The starting design is a 93-residue helical minibinder against the S1 motif domain of small ribosomal subunit protein bS1 from Neisseria meningitidis serogroup B. All structures and binding outcomes here are predictions from a computer model, not measurements.

Target sequence: GSLVKGSVKSVDAKGAVIALSDEVEGYLPASEFAADRVEDLTTKLKEGDEVEAVIVTVDRKNRSIKLSVK

Starting binder: SALNLVIIALAILEAVFGEEPGIAKKQKRMIKRFVRRAERFGRKRGVRSSIFFNGLERVKKIAALPEEPDPEFEDKMYDVELAERLLNKAENQ

Folding the sequences together gives this model.
């Protein structure tokens, strides 16, 4: 998969919503942020941060995109 | 940026079709056209990104998949149409 750029729209301990464009959001689970376990993603990312991530799956039922940084 | 939009579109197509054994006839035609349009975009804008060209190569392999009826046709059509909208937007920037 190719790296795409997006910005953090919101973040909590379990994950972050990433704006990839004005029409496309992805979700980055904390478990996909790093090889080592991240217990609280808010210690690593804040709103407005730019993120490079890979699109792993497209959840067609929910029209959502799962991302990974690993 | 316009380039990031095209890269996202390519990545969506790869995520939806990249592990599939085949592709529906209509979607195959649409993706082949998408590839030609993305190639033109890269030439006209002088794109030099390896991410762009590697993604384009992966989607070309998708366009070469054998034709196969797909019970998830409409769901995947939504994703193909999304990729097309992103390319349209990039071409207009």
């Amino acid at each position: 998969g190719s790296l795409v750029k997006g910005s953090v729209k919101s973040v909590d301990a379990k994950g972050a919503v990433i704006a990839l464009s004005d029409e496309v959001e992805g979700y980055l689970p904390a478990s996909e942020f790093a090889a080592d376990r991240v217990e609280d993603l808010t210690t690593k990312l804040k709103e407005g941060d730019e993120v490079e991530a890979v699109i792993v799956t497209v959840d067609r039922k929910n029209r959502s995109i799962k991302l990974s940084v690993k | 940026s316009a380039l990031n939009l095209v890269i996202i579109a390519l990545a969506i197509l790869e995520a939806v079709f990249g592990e599939e054994p085949g592709i529906a006839k209509k979607q195959k035609r649409m993706i082949k056209r998408f590839v030609r349009r993305a190639e033109r975009f890269g030439r006209k804008r002088g794109v030099r990104s390896s991410i762009f060209f590697n993604g384009l190569e992966r989607v070309k392999k998708i366009a070469a998949l054998p034709e196969e009826p797909d019970p998830e046709f409409e769901d995947k059509m939504y994703d193909v149409e999304l990729a097309e909208r992103l390319l349209n937007k990039a071409e207009n920037q």

The binder meets the target mainly through helices 1 and 4. On helix 1, N4 hydrogen-bonds to the backbone of target K5, while I8, A11, I12 and V16 cover hydrophobic strand residues: target V4, L20, I55, I65 and V58. On helix 4, D75 and Y78 lie against target R60 and R63, L82 and L86 rest on target V24, and R85 and K89 form salt bridges with target E23 and D22. R58, on helix 3, hydrogen-bonds to target S2.

Each trial modifies the running best and is compared with it. Residues belong to the binder unless marked as the target's.

## Trial 1: N4Q/I7F/E14S

Problem: N4 bonds to the backbone of target K5, I7 grazes target S2, L3 and V4, and E14 grazes target G1 and S2. Keep or toss N4Q/I7F/E14S?

Solution: Toss; predicted binding worsens. Q4 bonds to the backbone of target K5 and L20, but F7 and S14 make no lasting contact. I8 loses target V4, and other contacts rearrange around target V58, suggesting that helix 1 sits differently.

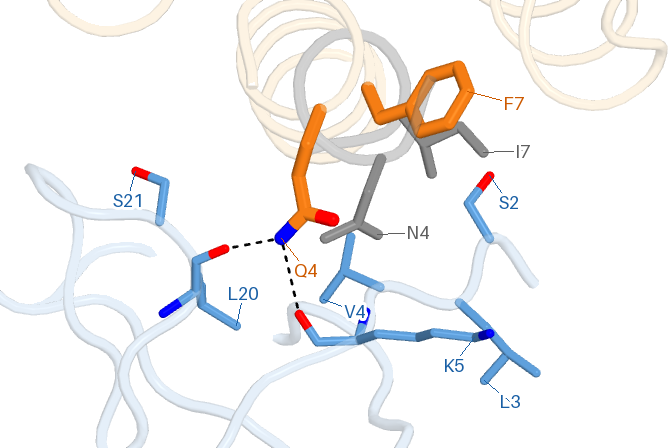
N4Q and I7F near target S2 to K5, L20 and S21, with old side chains gray, new ones orange and target residues blue. The close-ups each come from a single predicted structure, whose polar contacts are dashed; the description keeps to bonds found in a majority of the models.

## Trial 2: E14D/Y78F

Problem: E14 skims the target's N-terminus, and Y78 lies against target R63. Is the E14D/Y78F variant going to bind worse?

Solution: Yes, the model predicts worse binding, so it is dropped. F78 still meets target R63, D14 only grazes target G1, and R58 loses its bond to target S2. Either the shorter acid or the missing hydroxyl could be responsible.

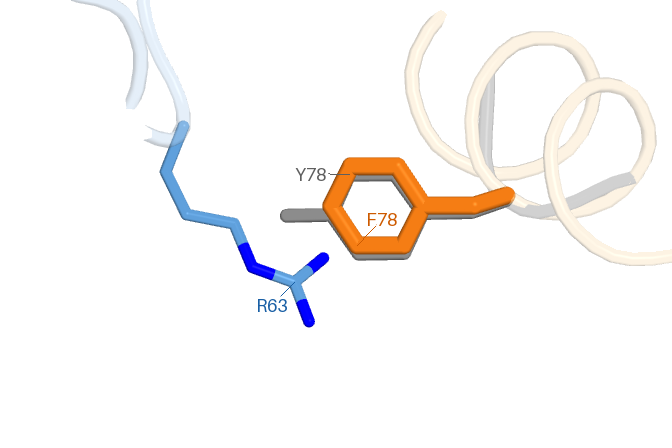
Y78F beside target R63.

## Trial 3: K76A

Problem: K76, on helix 4, brushes target R60. Is K76A likely to harm binding?

Solution: No, it is predicted to help, and it becomes the running best. A76 also brushes target R60, and L82 gains contact with target E23. Removing a positive charge beside an arginine probably relieves repulsion.

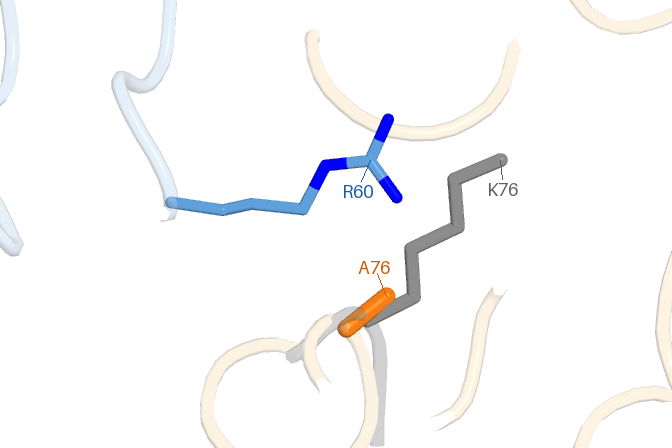
K76A beside target R60.

## Trial 4: D79S/L82K

Problem: D79 lightly touches target V58 and R60, while L82 rests on target E23 and V24. Is D79S/L82K bad news for binding?

Solution: Yes, predicted binding suffers, and the pair is discarded. S79 only grazes target V58, and K82 makes faint contact without forming a salt bridge to target E23. Lysine may cover target V24 less well than leucine, though D79S could contribute.

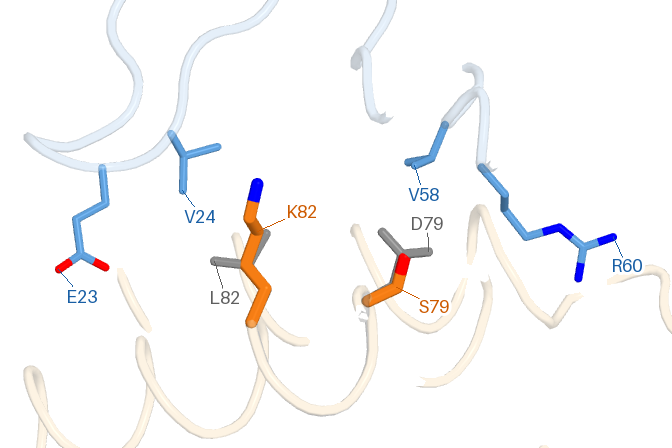
L82K and D79S near target E23, V24, V58 and R60.

## Trial 5: D75E/K89E

Problem: In the running best, D75 skims target R60 and R63, and K89 pairs with target D22 and E23. How is binding affected by D75E/K89E?

Solution: Hardly at all in the prediction, so the running best stays. E75 gains a salt bridge and a backbone hydrogen bond with target R60. However, E89 puts a negative charge near target D22, and R85 loses its salt bridge. The gains and losses may cancel.

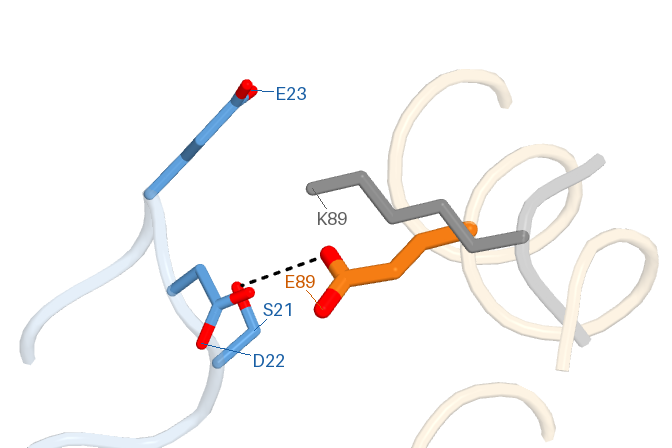
K89E near target S21, D22 and E23.

## Trial 6: E74D

Problem: E74, on helix 4, has no lasting contact with the target. Keep or toss E74D?

Solution: Either would do; predicted binding is about the same, and E74 stays. D74 also makes no contact, so shortening this acid probably matters little.

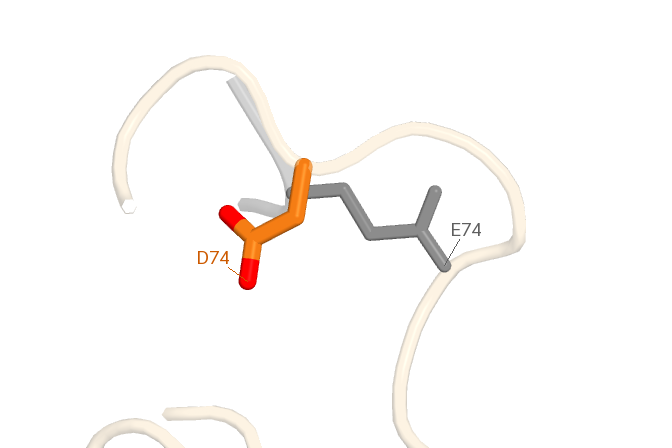
E74D, with no target residue close enough to show.

## Trial 7: A11Y/E14D/G55A

Problem: A11 sits against target I55, E14 grazes target G1, and G55, on helix 3, grazes target S2. Will the A11Y/E14D/G55A variant bind worse?

Solution: Yes, far worse by prediction, and it is dropped. Y11 still meets target I55, and I51 gains target L3, but D14, A55 and R58 lose their contacts. A tyrosine may be too bulky where alanine fitted, although it is not tested alone.

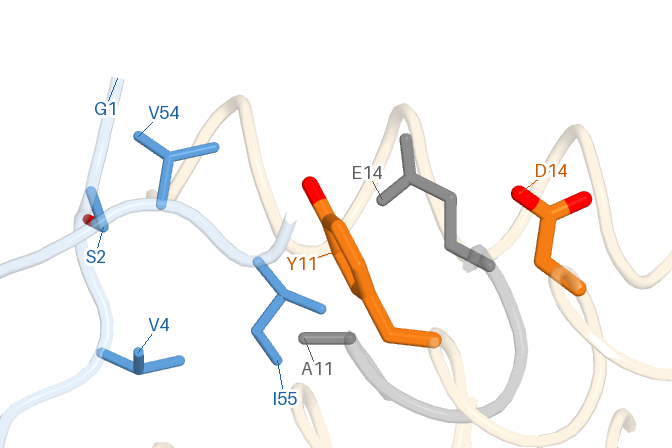
A11Y and E14D near target G1, S2, V4, V54 and I55.

## Trial 8: N4V

Problem: N4 rests against target K5 and hydrogen-bonds to its backbone. Is N4V likely to be harmful?

Solution: Yes, the predicted harm is large, so N4 stays. Valine's side chain cannot hydrogen-bond and only brushes target L20. On helix 4, D79 gains a salt bridge to target R60, but L82 loses its contacts and K89 loses target D22. N4's bond probably helps position the whole binder.

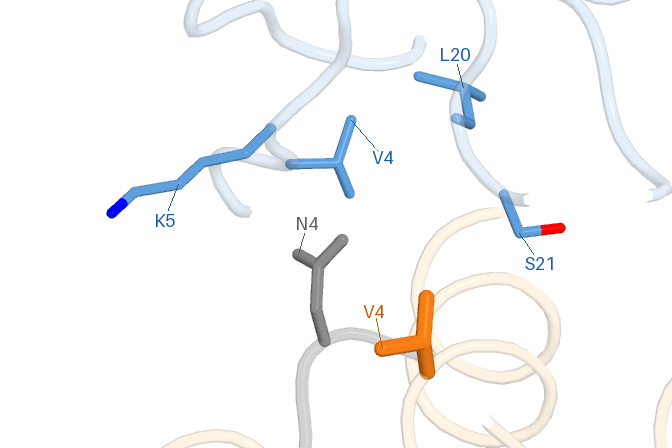
N4V near target V4, K5, L20 and S21.

## Trial 9: G55H/F73E/K89H

Problem: G55 grazes target S2, F73 grazes target R60, and K89 pairs with target D22 and E23. Does G55H/F73E/K89H spell trouble for binding?

Solution: Yes, predicted binding falls sharply, and the set is discarded. The model cannot place this binder reliably, so there are no contacts to explain the result. General chemistry suggests that histidine, being mostly uncharged, would pair poorly with the target's acids.

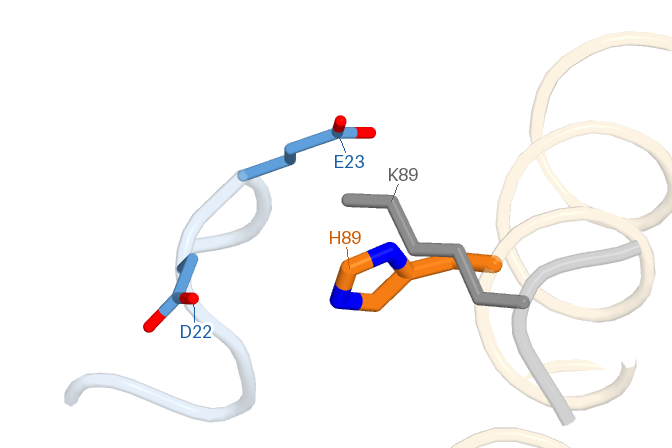
K89H near target D22 and E23.

## Trial 10: N4I/L82V/K89Y

Problem: N4 bonds to target K5, L82 rests on target E23 and V24, and K89 pairs with target D22 and E23. What does N4I/L82V/K89Y do to binding?

Solution: It greatly weakens predicted binding and is dropped. Again, no trustworthy binding arrangement emerges. Like valine, isoleucine cannot supply N4's hydrogen bond, but a shorter side chain at 82 and a lost charge at 89 may also matter.

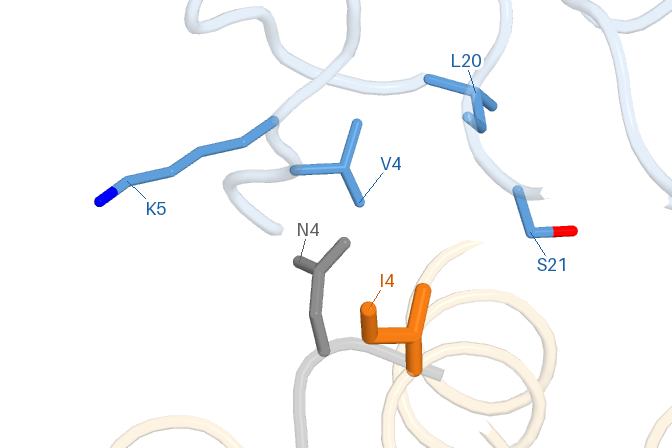
N4I near target V4, K5, L20 and S21.

## Trial 11: E14L/E20K

Problem: E14 grazes target G1, and E20, in a binder loop, forms a salt bridge with target R60. Keep or toss E14L/E20K?

Solution: Toss; binding is expected to worsen. L14 only skims target S2, K20 makes no lasting contact, and R58 loses its hydrogen bond. Reversing the charge near target R60 is a plausible cause, though it is not isolated.

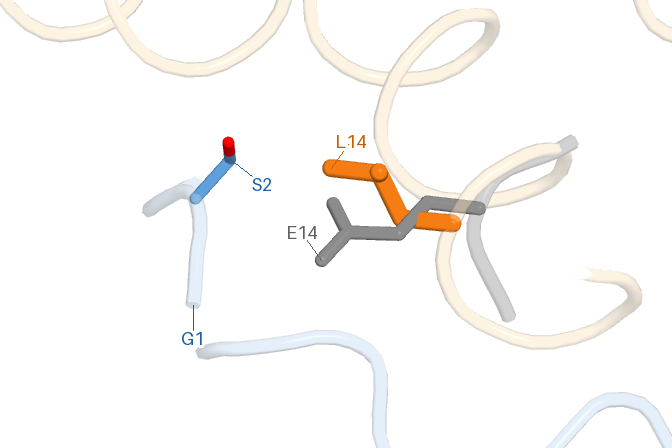
E14L near target G1 and S2.

## Trial 12: I12L/Y78L/K89H

Problem: I12 sits against target I65, Y78 against target R63, and K89 pairs with target D22 and E23. Is the I12L/Y78L/K89H variant going to bind worse?

Solution: Yes, much worse in the model, and it is discarded. L12 and L78 touch the target only lightly, and H89 loses the salt bridges. V16 gains a backbone hydrogen bond with target R60, but loosening several contacts at once probably outweighs it.

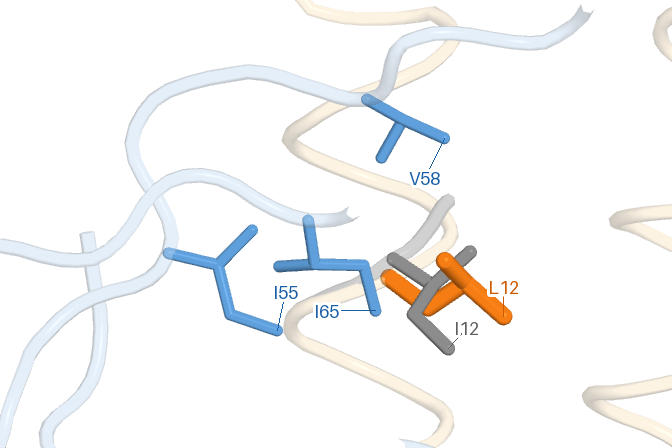
I12L near target I55, V58 and I65.

## Trial 13: A15I

Problem: A15, on helix 1, lightly touches target I55, V56 and V58. Is A15I likely to hurt binding?

Solution: Yes, it is predicted to hurt badly, so A15 stays. I15 presses against target I55, T57 and V58, so the added contact alone does not explain the result. A bulky, branched side chain may crowd a spot where the helix lies close to the strand.

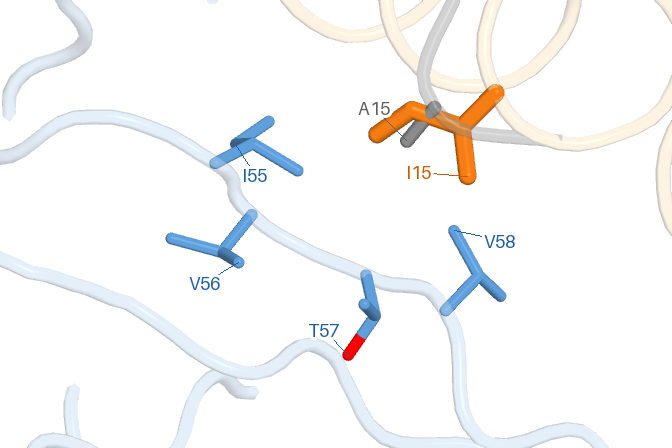
A15I beside target I55, V56, T57 and V58.

## Trial 14: R33K/D79Q

Problem: R33, on helix 2, makes no lasting target contact, and D79 skims target V58 and R60. Is R33K/D79Q bad news for binding?

Solution: No, good news: predicted binding rises, and this becomes the running best. Q79 lies against target V58 and R60 and hydrogen-bonds to that arginine's backbone, while K33 stays out of contact. Glutamine's longer reach is the likelier explanation, though the mutations are not separated. R58 loses its bond to target S2, which therefore seems dispensable.

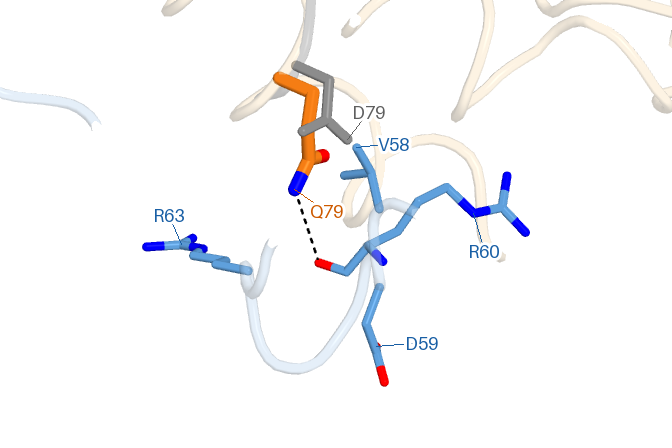
D79Q near target V58, D59, R60 and R63.

## Trial 15: I7W/A15V/Q79D

Problem: I7 grazes target S2, L3 and V4, A15 now rests on target V58, and Q79 engages target V58 and R60. How does I7W/A15V/Q79D affect binding?

Solution: Very negatively in the prediction, so it is dropped. W7 makes only light contact, V15 presses on target I55 through V58, and D79 loses the backbone bond. Crowding at 15 would fit the A15I result, but the other mutations may share the blame.

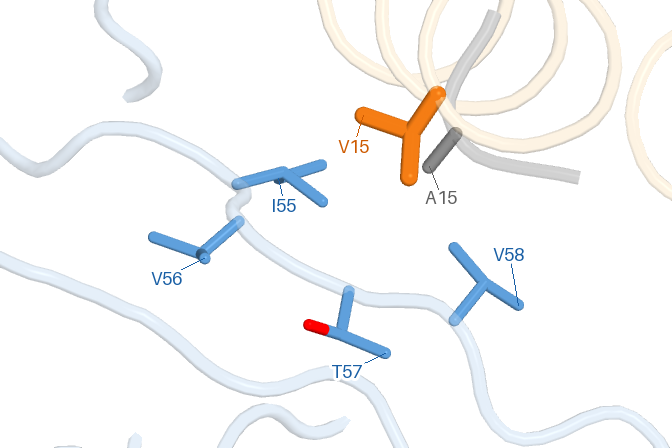
A15V beside target I55, V56, T57 and V58.

## Trial 16: E20D

Problem: In the running best, E20 only brushes target R60. Keep or toss E20D?

Solution: Either; predicted binding is essentially unchanged, and E20 stays. D20 forms a salt bridge with target R60, and V16 gains a backbone hydrogen bond with it. These contacts do not explain the flat outcome, though competition from water may limit their value.

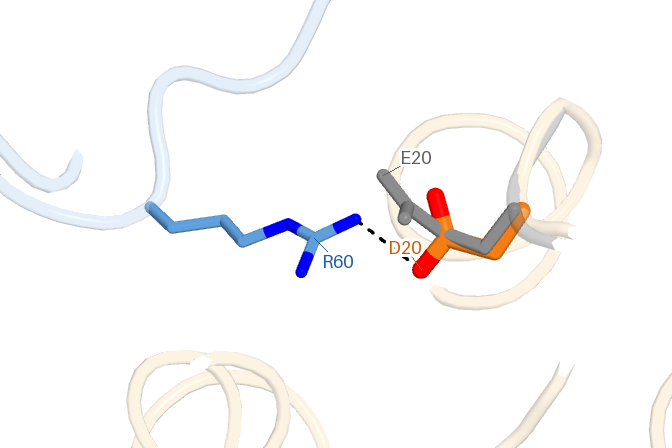
E20D beside target R60.

## Trial 17: I8V/Q79I/L82I

Problem: I8 covers target V4 and L20, Q79 engages target V58 and R60, and L82 rests on target E23 and V24. Will the I8V/Q79I/L82I variant bind worse?

Solution: Yes, it is predicted to, and it is discarded. V8 keeps the same partners, and R58 regains target S2, but I79 and I82 only graze target V58 and V24, respectively. The lost hydrogen bond at 79 and looser fit on helix 4 are plausible causes.

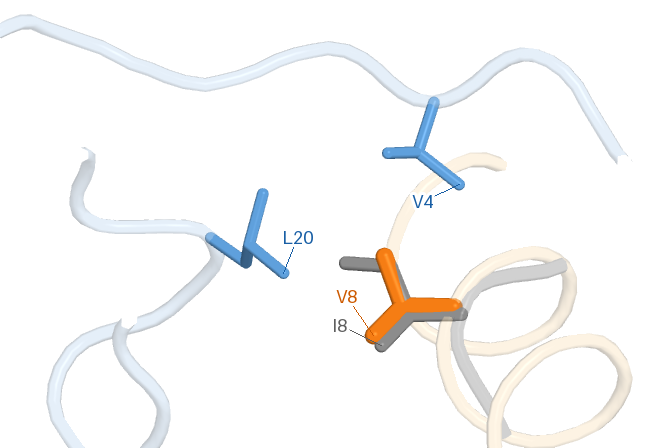
I8V beside target V4 and L20.

## Trial 18: I7L/E14R/L87I

Problem: I7 grazes target S2, L3 and V4, E14 skims target G1 and S2, and L87, on helix 4, makes no lasting contact. Is I7L/E14R/L87I likely to harm binding?

Solution: No, the model predicts a benefit, and this becomes the running best. R14 hydrogen-bonds to the backbone of target I55, and I51 gains target L3. L7 remains peripheral and I87 out of contact. Arginine's long reach to a backbone oxygen may explain the gain, though E14R is not tested alone.

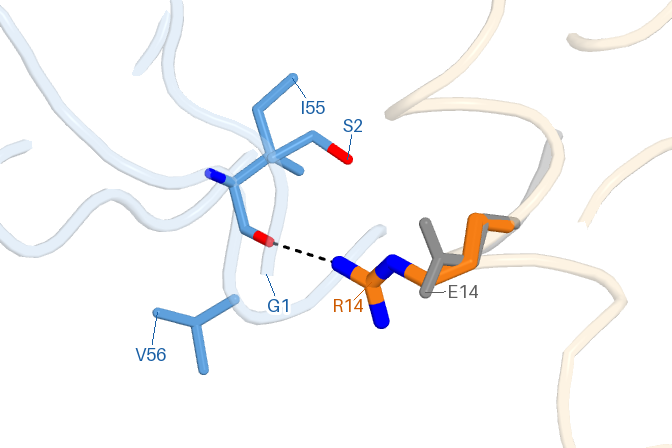
E14R near target G1, S2, I55 and V56.

## The final design

The overall best carries I7L/E14R/R33K/K76A/D79Q/L87I. It is predicted to bind far better than the start, and the model is confident in its interface.

Final binder: SALNLVLIALAILRAVFGEEPGIAKKQKRMIKKFVRRAERFGRKRGVRSSIFFNGLERVKKIAALPEEPDPEFEDAMYQVELAERLINKAENQ

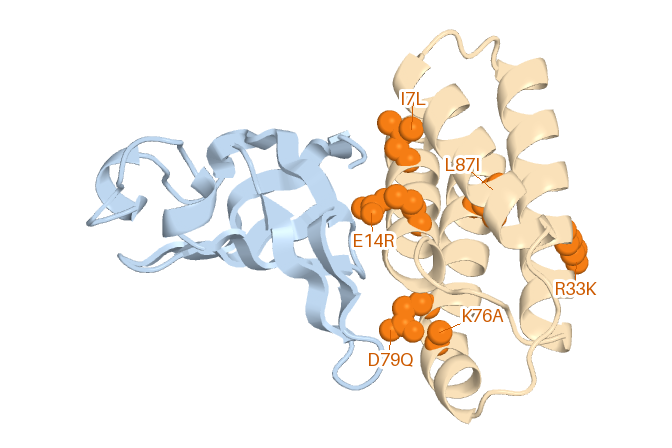
The final complex, with the target pale blue, the binder pale orange and side chains that differ from the start as orange spheres.

## What this target wants

The predictions favor a close hydrophobic fit on the target's strands, with I8, I12 and V16 covering target V4, L20, I65 and V58, and L82 and L86 covering target V24. Alanine suits the tight spots at 11 and 15. Larger residues there appear only in much poorer designs, with the clearest evidence at 15.

They also favor polar side chains that reach the target's backbone: N4 to target K5, R14 to target I55 and Q79 to target R60. Support is strongest for N4, since the other two arrive with companion mutations.

Near target R60 and R63, the favored design has a small neutral residue at 76, an acid at 72 and tyrosine at 78. Positive R85 and K89 complement target E23 and D22. The predictions argue against hydrophobic replacements for N4, bulk at 15 and positive charge beside target R60, and they show that an added contact or salt bridge does not guarantee a better design.